# Fitting a nanobody to ribosomal silencing factor RsfS

The site on ribosomal silencing factor RsfS poses a problem of mixed chemistry. Leucines, valines and aromatic rings offer nonpolar surface to bury, but aspartates and arginines lie among them. A binder must cover the first group without stranding the charges of the second. All structures here are models, and every effect on binding is a computed estimate that no experiment has checked.

Target sequence: MHIDALKTLVLDALEELKARDIAVLDVSRLTSVTDLMVVASGTSNRHLAALSDKVIQAAKEQGVPPLGVEGEAGADWVLVDLGDLVVHIMLPETRELYDLERLWADLPTDGVALEEEAHGAS

Starting nanobody: QVQLVESGGGLVQAGGSLRLSCGASGTFSGILSMGWYRQASGKQRELVASIFSDGSIEYADSVKGRFTISRDNAKNTVYLQMNSLKPEDTAVYYCKAYIISGKFISSYWGQGTQVTVSS

Backbone model:
Amino acid sequence: MHIDALKTLVLDALEELKARDIAVLDVSRLTSVTDLMVVASGTSNRHLAALSDKVIQAAKEQGVPPLGVEGEAGADWVLVDLGDLVVHIMLPETRELYDLERLWADLPTDGVALEEEAHGAS
Amino acid sequence: QVQLVESGGGLVQAGGSLRLSCGASGTFSGILSMGWYRQASGKQRELVASIFSDGSIEYADSVKGRFTISRDNAKNTVYLQMNSLKPEDTAVYYCKAYIISGKFISSYWGQGTQVTVSS
């Protein structure tokens, strides 16, 4: 599956279950381990689990079984590894503690386009 | 687990120099960025300089031309050479690193080191 289609699949799954503050970060300049990092928040540990299960199910239906899932039930942080795209789903407090968006904000972006999802007109 | 170990702070006269270092240790696959922040008494913590794994560097405007960040990849260590120090540079300097292990990305802070510049 092309990376753009995989991104759309993940974003649709997260939005369906009302994930909050979804961000897409291109980390391919910084590591060869993956290309995109999707960061999203849930409102509770149960919501994190539901969000991760939705992403996993959607990916499996399109023939992209996860390479791994980290974060047990009750965890404040769940990671779903889809290869070229990794999904981080976390509680807002955990997200602020690790401050992952600052990595993106501090990265010199001259000549690098950061992909942001345009919200569609309703 | 990752630990950041900082050193090099102290008292120095205005116009002087100091070199800070920060080493990352523990189990990880790689370092996405390392950098320095500072917090003066009664103020917000602010970026001083960061170096990213692709070699790009960001400096705060207030330190450009006076401070130089560098990295020793073999030692997972970042350095901040601080020249032409001013009383306004007085602050606690914190190392921060973004670390990847497997596909998991997280961040860590050092304990901070005091830099005091006397006039």
């Amino acid at each position: 599956m092309h990376i753009d289609a995989l991104k759309t699949l993940v974003l649709d799954a997260l939005e369906e279950l009302k994930a909050r503050d979804i961000a897409v970060l291109d980390v391919s300049r910084l590591t060869s381990v993956t290309d995109l990092m999707v960061v999203a928040s849930g409102t509770s540990n149960r919501h994190l689990a539901a969000l991760s299960d939705k992403v996993i199910q959607a990916a499996k239906e399109q023939g992209v079984p996860p390479l791994g899932v980290e974060g047990e039930a009750g965890a404040d942080w769940v990671l779903v590894d889809l290869g070229d795209l990794v999904v981080h789903i976390m509680l807002p407090e955990t997200r602020e503690l690790y401050d992952l968006e600052r990595l993106w904000a501090d990265l010199p972006t001259d000549g690098v386009a950061l992909e942001e999802e345009a919200h569609g007109a309703s | 687990q990752v630990q950041l170990v900082e050193s090099g702070g102290g008292l120095v006269q205005a116009g002087g120099s100091l070199r800070l270092s920060c080493g990352a240790s523990g189990t990880f696959s790689g370092i996405l960025s390392m950098g320095w922040y500072r917090q003066a008494s009664g103020k917000q913590r602010e970026l001083v300089a960061s170096i990213f794994s692709d070699g790009s560097i960001e400096y705060a405007d207030s330190v450009k031309g006076r401070f130089t960040i560098s990295r020793d990849n073999a030692k997972n260590t970042v350095y901040l050479q601080m020249n032409s120090l001013k009383p306004e540079d007085t602050a606690v300097y914190y190392c921060k690193a973004y670390i990847i292990s497997g596909k998991f990305i997280s961040s860590y802070w050092g304990q901070g080191t005091q830099v005091t510049v006397s006039s």

Residues are numbered sequentially along each chain, without an antibody numbering scheme. Substitutions always refer to the binder, and each mutant is built from and compared with the running best, initially the starting nanobody.

## 1. D54W and S107V

This pair is predicted to destabilize the complex severely. In CDR2, binder D54 forms a salt bridge with target R29 and touches L30. In CDR3, binder S107 hydrogen-bonds to the backbone of target Y98. Tryptophan lacks the charge and valine the hydroxyl, so either loss could matter, but the mutant has no reliable pose to inspect.

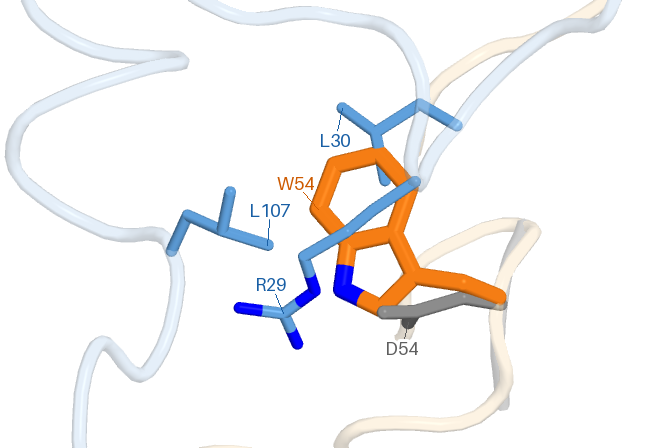
D54W overlaid on the earlier pose near target R29, L30 and L107, with the old side chain gray, the new one orange and target residues blue. These views use one predicted model apiece and draw its polar contacts as dashes; only those that persist from model to model count as bonds in the text.

## 2. I100E and K103R

Predicted affinity decreases with these CDR3 substitutions. Binder I100 rests against target V33, an unpromising neighbor for a carboxylate. Binder K103 lies along target V33, L79 and V86, pairs with D81 and hydrogen-bonds to the V33 and G83 backbones. Arginine keeps the charge but may fit this arrangement poorly. The mutant's placement is too uncertain to tell.

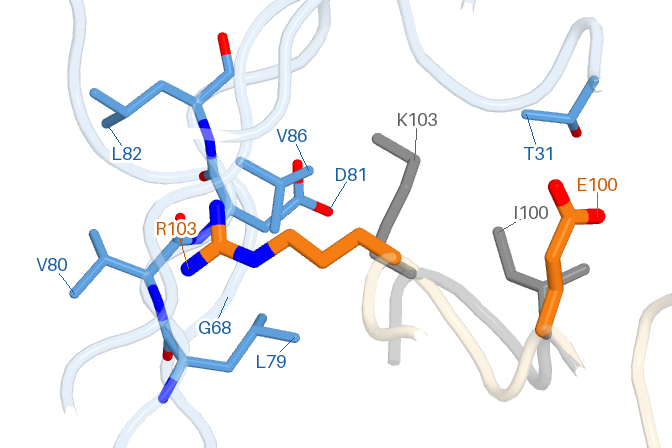
K103R and I100E overlaid on the earlier pose, with target T31, L79, D81 and V86.

## 3. D54N and F104M

Here predicted affinity falls sharply, and no dependable binding mode emerges. Asparagine preserves the shape of binder D54 but cannot form its salt bridge to target R29. In CDR3, methionine replaces the flat ring that binder F104 sets against target W77, L79 and H88 with a flexible chain, which may cover them less well.

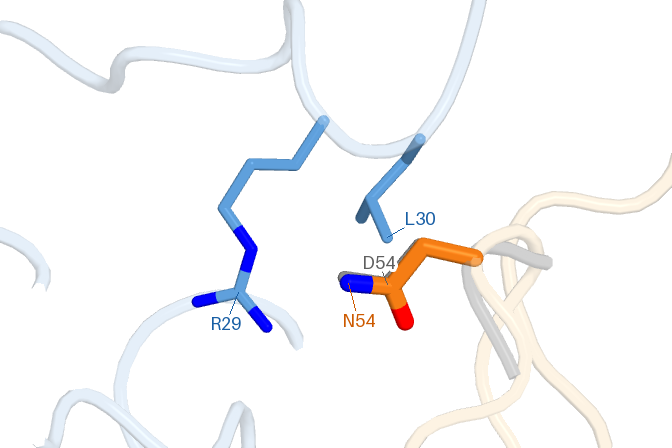
D54N overlaid on the earlier pose beside target R29 and L30.

## 4. E58Y and G102M

The two substitutions are predicted to destabilize the complex greatly. Binder E58 in CDR2 only grazes target D106 and P108, while binder G102 in CDR3 brushes target V33. These faint contacts do not explain the loss, and the mutant cannot be placed reliably. Replacing glycine may restrict a backbone shape that the loop needs.

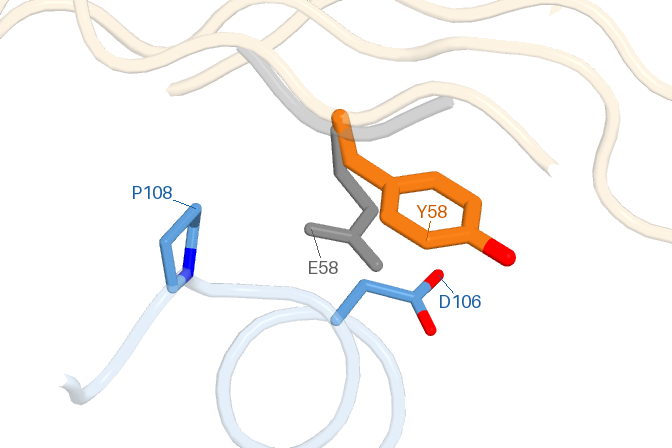
E58Y overlaid on the earlier pose near target D106 and P108.

## 5. Y98W and S107N

This mutant shows a decrease in predicted affinity, with an uncertain pose. Binder Y98 in CDR3 lies against target D99, L100 and L103 and hydrogen-bonds to the D99 backbone. Tryptophan changes both the ring's outline and the position of its donor. Asparagine likewise extends the donor at binder position 107, perhaps beyond easy reach of the target Y98 backbone.

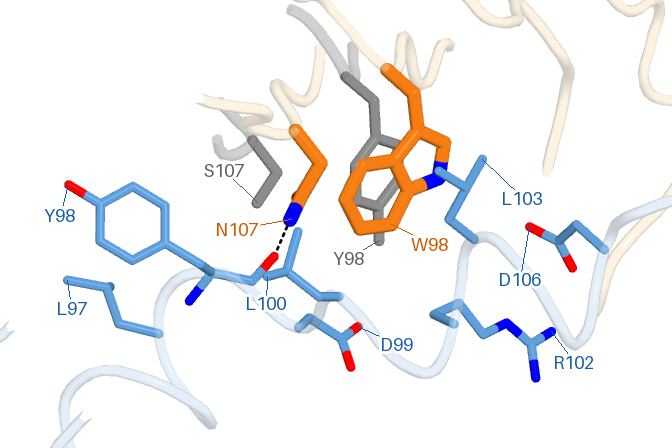
Y98W and S107N with target L97, Y98, D99, L100 and L103.

## 6. F104Y and I105Q

A large drop in predicted affinity follows these changes. Binder F104 contacts target W77, L79 and H88, and binder I105 contacts target M37. Both replacements bring polar groups into largely nonpolar surroundings, where shedding water may go unrewarded. That remains an inference, since the model settles on no convincing arrangement.

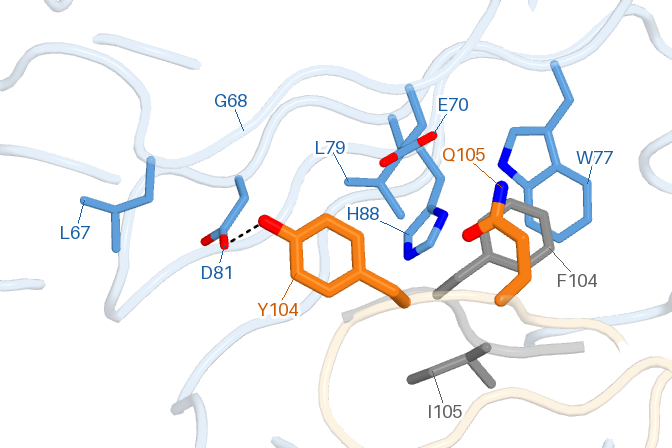
F104Y and I105Q near target W77, L79, D81 and H88.

## 7. D54S and I57S

These CDR2 substitutions are predicted to destabilize the complex strongly, leaving its geometry unresolved. Binder I57 makes only glancing contact with target P108, whereas binder D54 supplies the salt bridge to target R29. Tryptophan, asparagine and now serine all remove that charge and accompany large losses. This implicates the charge, although a second substitution is present each time.

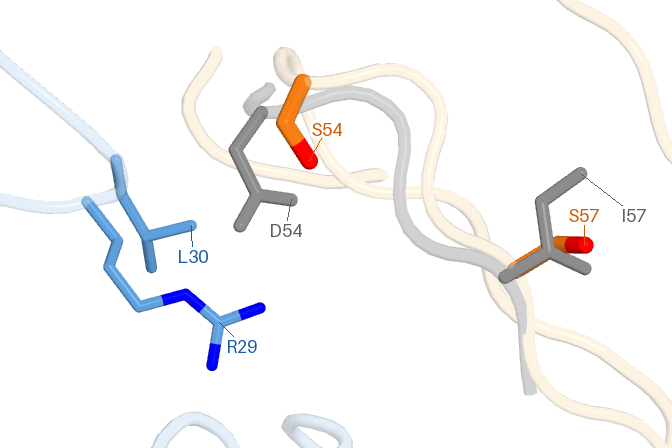
D54S and I57S overlaid on the earlier pose, with target R29 and L30.

## 8. L32Q and S33H

With this CDR1 pair, predicted affinity decreases steeply. Binder L32 nestles among target L30, T31 and L103, and binder S33 just reaches target L103. Glutamine would put an amide between leucines, and histidine would add polar bulk beside it. No trustworthy pose is available to separate these possible costs.

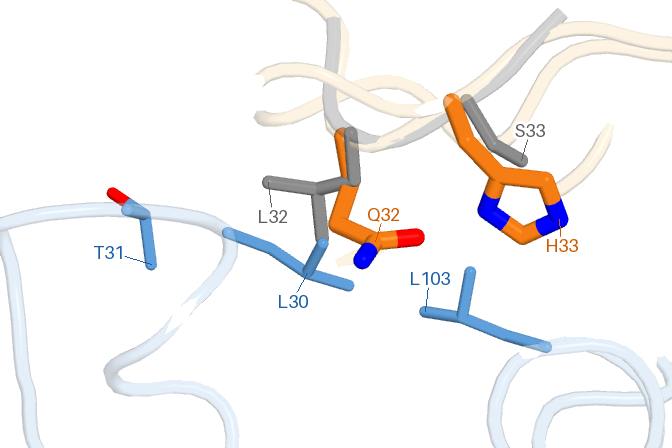
L32Q and S33H overlaid on the earlier pose near target L30, T31 and L103.

## 9. G30E and E58R

This pair is predicted to stabilize the complex. Binder G30 in CDR1 has no consistent target contact, but glutamate reaches out to hydrogen-bond with target T31. Binder R58 lightly touches target A105 through P108 and replaces a negative charge near D106 with a positive one. Either the new bond or the charge reversal could help. Both substitutions are carried forward in the new running best.

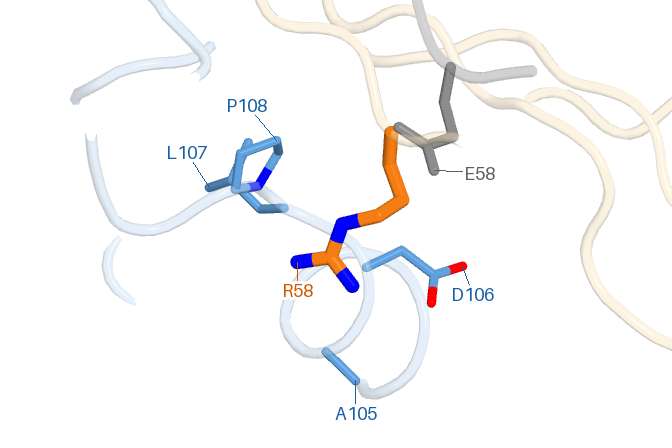
E58R beside target A105, D106, L107 and P108.

## 10. G55A and Y98D

The complex is predicted to be much less stable with these substitutions. Binder position 55 in CDR2 makes no regular contact as either residue. Aspartate at binder position 98 still touches target L103, but gives up D99 and L100 and brings a like charge near D106. The nanobody shifts, separating binder L32, Y37 and S56 from target L103, R102 and P108, respectively. Lost packing and repulsion are plausible causes.

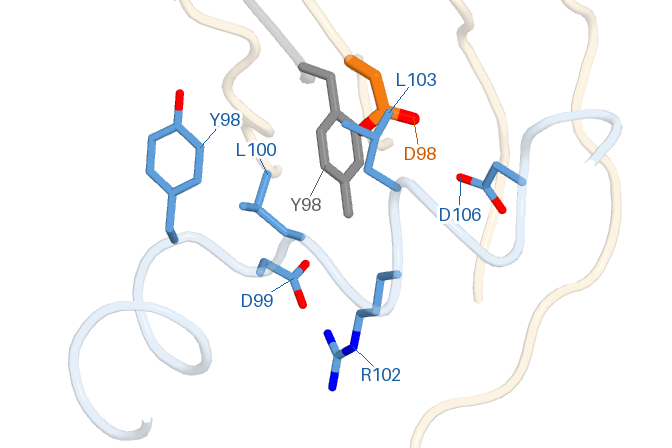
Y98D with target D99, L100, R102, L103 and D106.

## 11. S33L and Y98K

Predicted affinity again decreases greatly, and the docking is unreliable. Leucine enlarges binder S33 at the edge of target L103. Lysine removes the ring that binder Y98 lays against target L100 and L103. Since both charges fare badly at binder position 98, the missing ring is a simpler explanation than the sign of the charge.

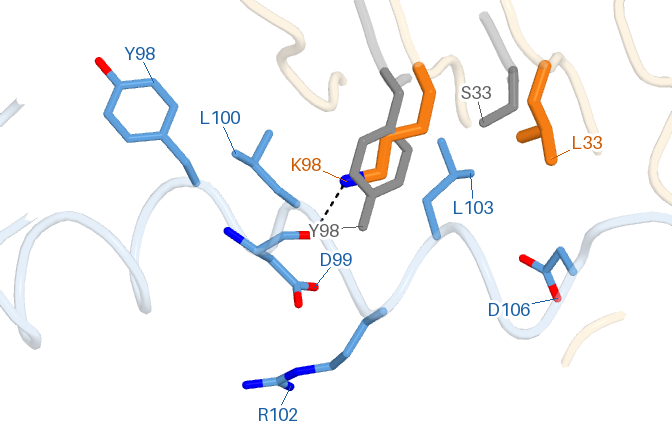
Y98K and S33L near target D99, L100, L103 and D106.

## 12. Y98F and I105W

Together these are predicted to destabilize the complex. Binder F98 contacts target L100, R102 and L103 but has no hydroxyl for the D99 backbone. Binder W105 keeps target M37 and exchanges L100 for V27, T31 and T34, while binder K103 loses target V86. The new contacts apparently fail to repay the lost hydrogen bond or the rearrangement around the larger ring.

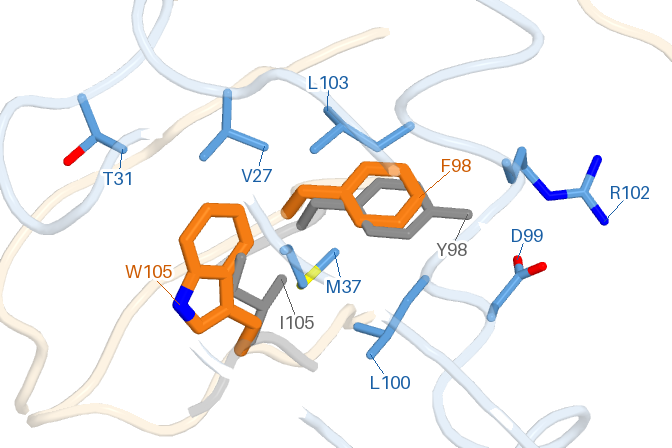
I105W and Y98F with target V27, T31, M37, D99, L100 and L103.

## 13. Y98N and S106L

This CDR3 mutant has lower predicted affinity. Binder N98 retains only target L103, and leucine at binder position 106 loses serine's contact with target Y98. The pose moves, pulling binder L32 and F52 off target L103. Binder K96 gains a salt bridge to target D106, but binder R45 approaches the like-charged target R102. Poorer packing may outweigh the added ion pair.

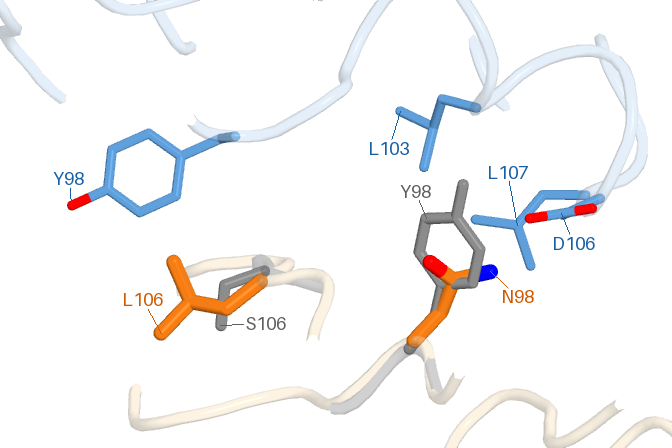
Y98N and S106L near target Y98, L103, D106 and L107, with the old binder overlaid on the new pose.

## 14. E30G and S107T

These changes bring a large decrease in predicted affinity. Restoring glycine at binder position 30 exchanges the hydrogen bond to target T31 for a backbone bond with target L30. Binder T107 bonds to the backbone of target D99 instead of Y98. The nanobody shifts, and binder L32 leaves target T31 and L103. The replacement bonds seem to support a less favorable alignment, though neither substitution is tested alone.

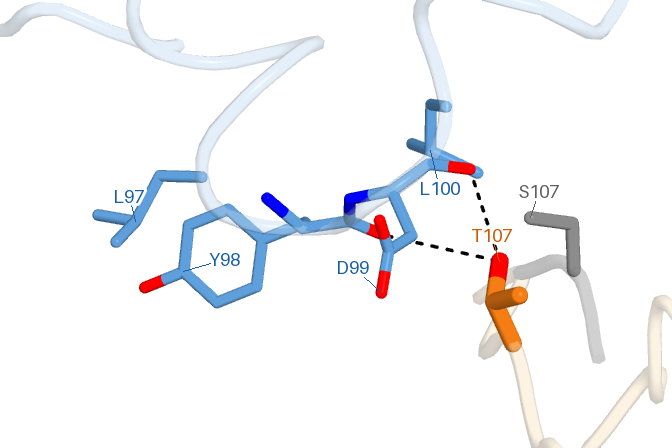
S107T beside target L97, Y98, D99 and L100.

## 15. I100L and S106A

Predicted affinity increases with this CDR3 pair. Binder L100 still meets target V33, binder A106 still meets target Y98, and binder S107 gains a hydrogen bond to the target L97 backbone. Alanine is small and nonpolar, which may suit a close approach to the tyrosine ring better than the leucine tried earlier. Both substitutions join the running best.

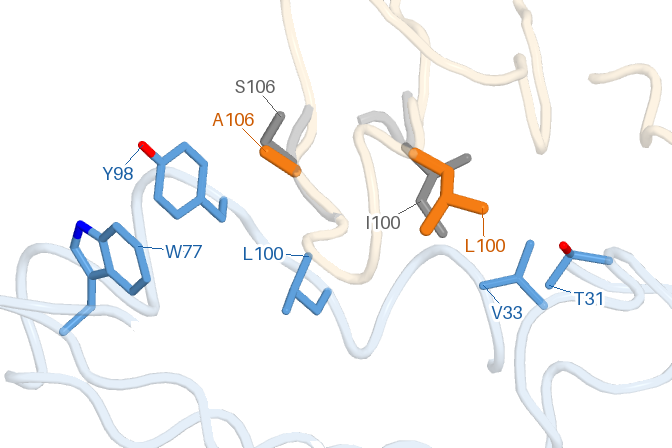
S106A and I100L with target T31, V33, W77, Y98 and L100.

## 16. L100H and G102N

This combination is predicted to destabilize the complex markedly. Binder H100 maintains contact with target V33, while binder N102 loses glycine's faint touch on it. The contacts explain little. Histidine, like glutamate earlier, may be too polar for this spot, or CDR3 may need the flexibility of G102, whose replacement by methionine also accompanies a large loss.

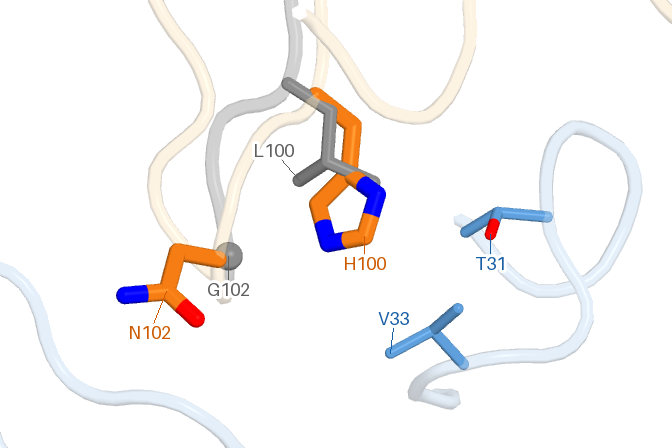
L100H and G102N near target T31 and V33.

## 17. L32I and F52M

Predicted affinity declines for this mutant. Binder I32 keeps target L30 but loses T31. In CDR2, binder F52 spans target L30, L103, D106, L107 and P108, whereas methionine reaches only D106 and L107. Several backbone hydrogen bonds change partners, and binder D54 no longer rests against target R29. Both replacements are hydrophobic, so shape probably matters here as well.

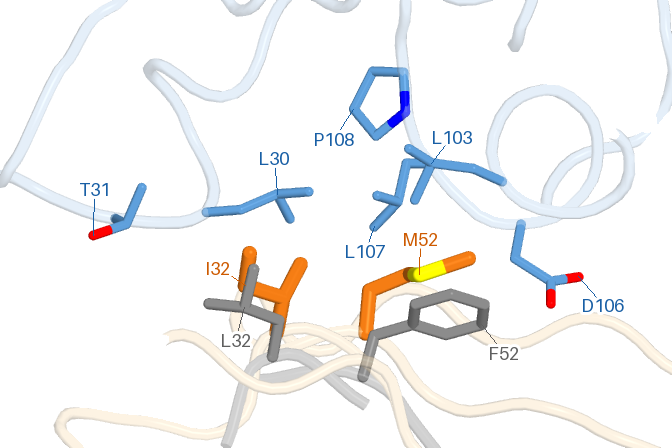
F52M and L32I with target L30, T31, L103, D106, L107 and P108.

## 18. S29T and I105L

The pair is predicted to stabilize the complex. Binder position 29 in CDR1 has no persistent target contact before or after, although neighboring E30 now also lies against target T31. Binder L105 contacts target M37, L100 and W104 and forms a backbone hydrogen bond with target H88. Moving the branch point away from the backbone may let it settle into this nonpolar cluster, but a contribution from T29 cannot be excluded. Both substitutions are retained.

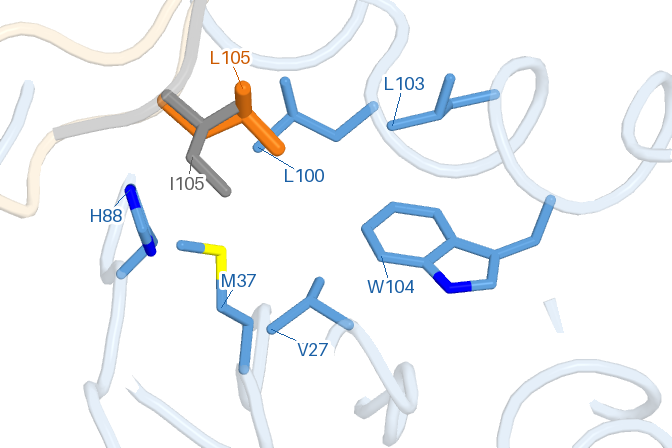
I105L among target V27, M37, H88, L100, L103 and W104.

## What the target favors

Mutant 18 is the best design overall. It carries S29T, G30E, E58R, I100L, I105L and S106A, and has a confidently modelled interface and much higher predicted affinity than the starting nanobody.

Final sequence: QVQLVESGGGLVQAGGSLRLSCGASGTFTEILSMGWYRQASGKQRELVASIFSDGSIRYADSVKGRFTISRDNAKNTVYLQMNSLKPEDTAVYYCKAYILSGKFLASYWGQGTQVTVSS

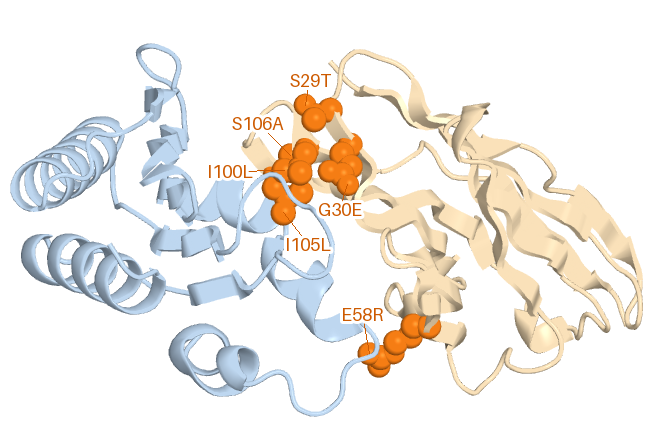
The final complex, with the target pale blue, the binder pale orange and side chains that differ from the start as orange spheres.

The predictions favor closely fitted hydrophobic side chains across CDR3 and its neighbors. Binder F104 covers target W77, L79 and H88, and binder L105 meets target M37, L100 and W104. Binder L32 and F52 converge on target L103, as does binder Y98, whose ring and hydroxyl both appear useful. An aliphatic residue suits binder position 100, finally beside target T31, and a small one suits position 106, against target Y98.

Around this packing, the models favor matched polar groups. Binder D54, K96 and K103 pair with target R29, D99 and D81, respectively, and framework Y37 of the binder hydrogen-bonds to target D106. Binder E30 bonds to target T31, R58 to the target A105 and D106 backbones, and S107 to the target L97 and Y98 backbones.

Because every mutant changes two residues, preferences at single positions remain inferences. With that caution, the predictions argue against neutralizing binder D54, replacing Y98, G102 or S107, exchanging the rings at 52 and 104, or putting polar side chains at 32, 100 and 105. They favor modest changes of shape in the packed regions and added polar contacts at the rim.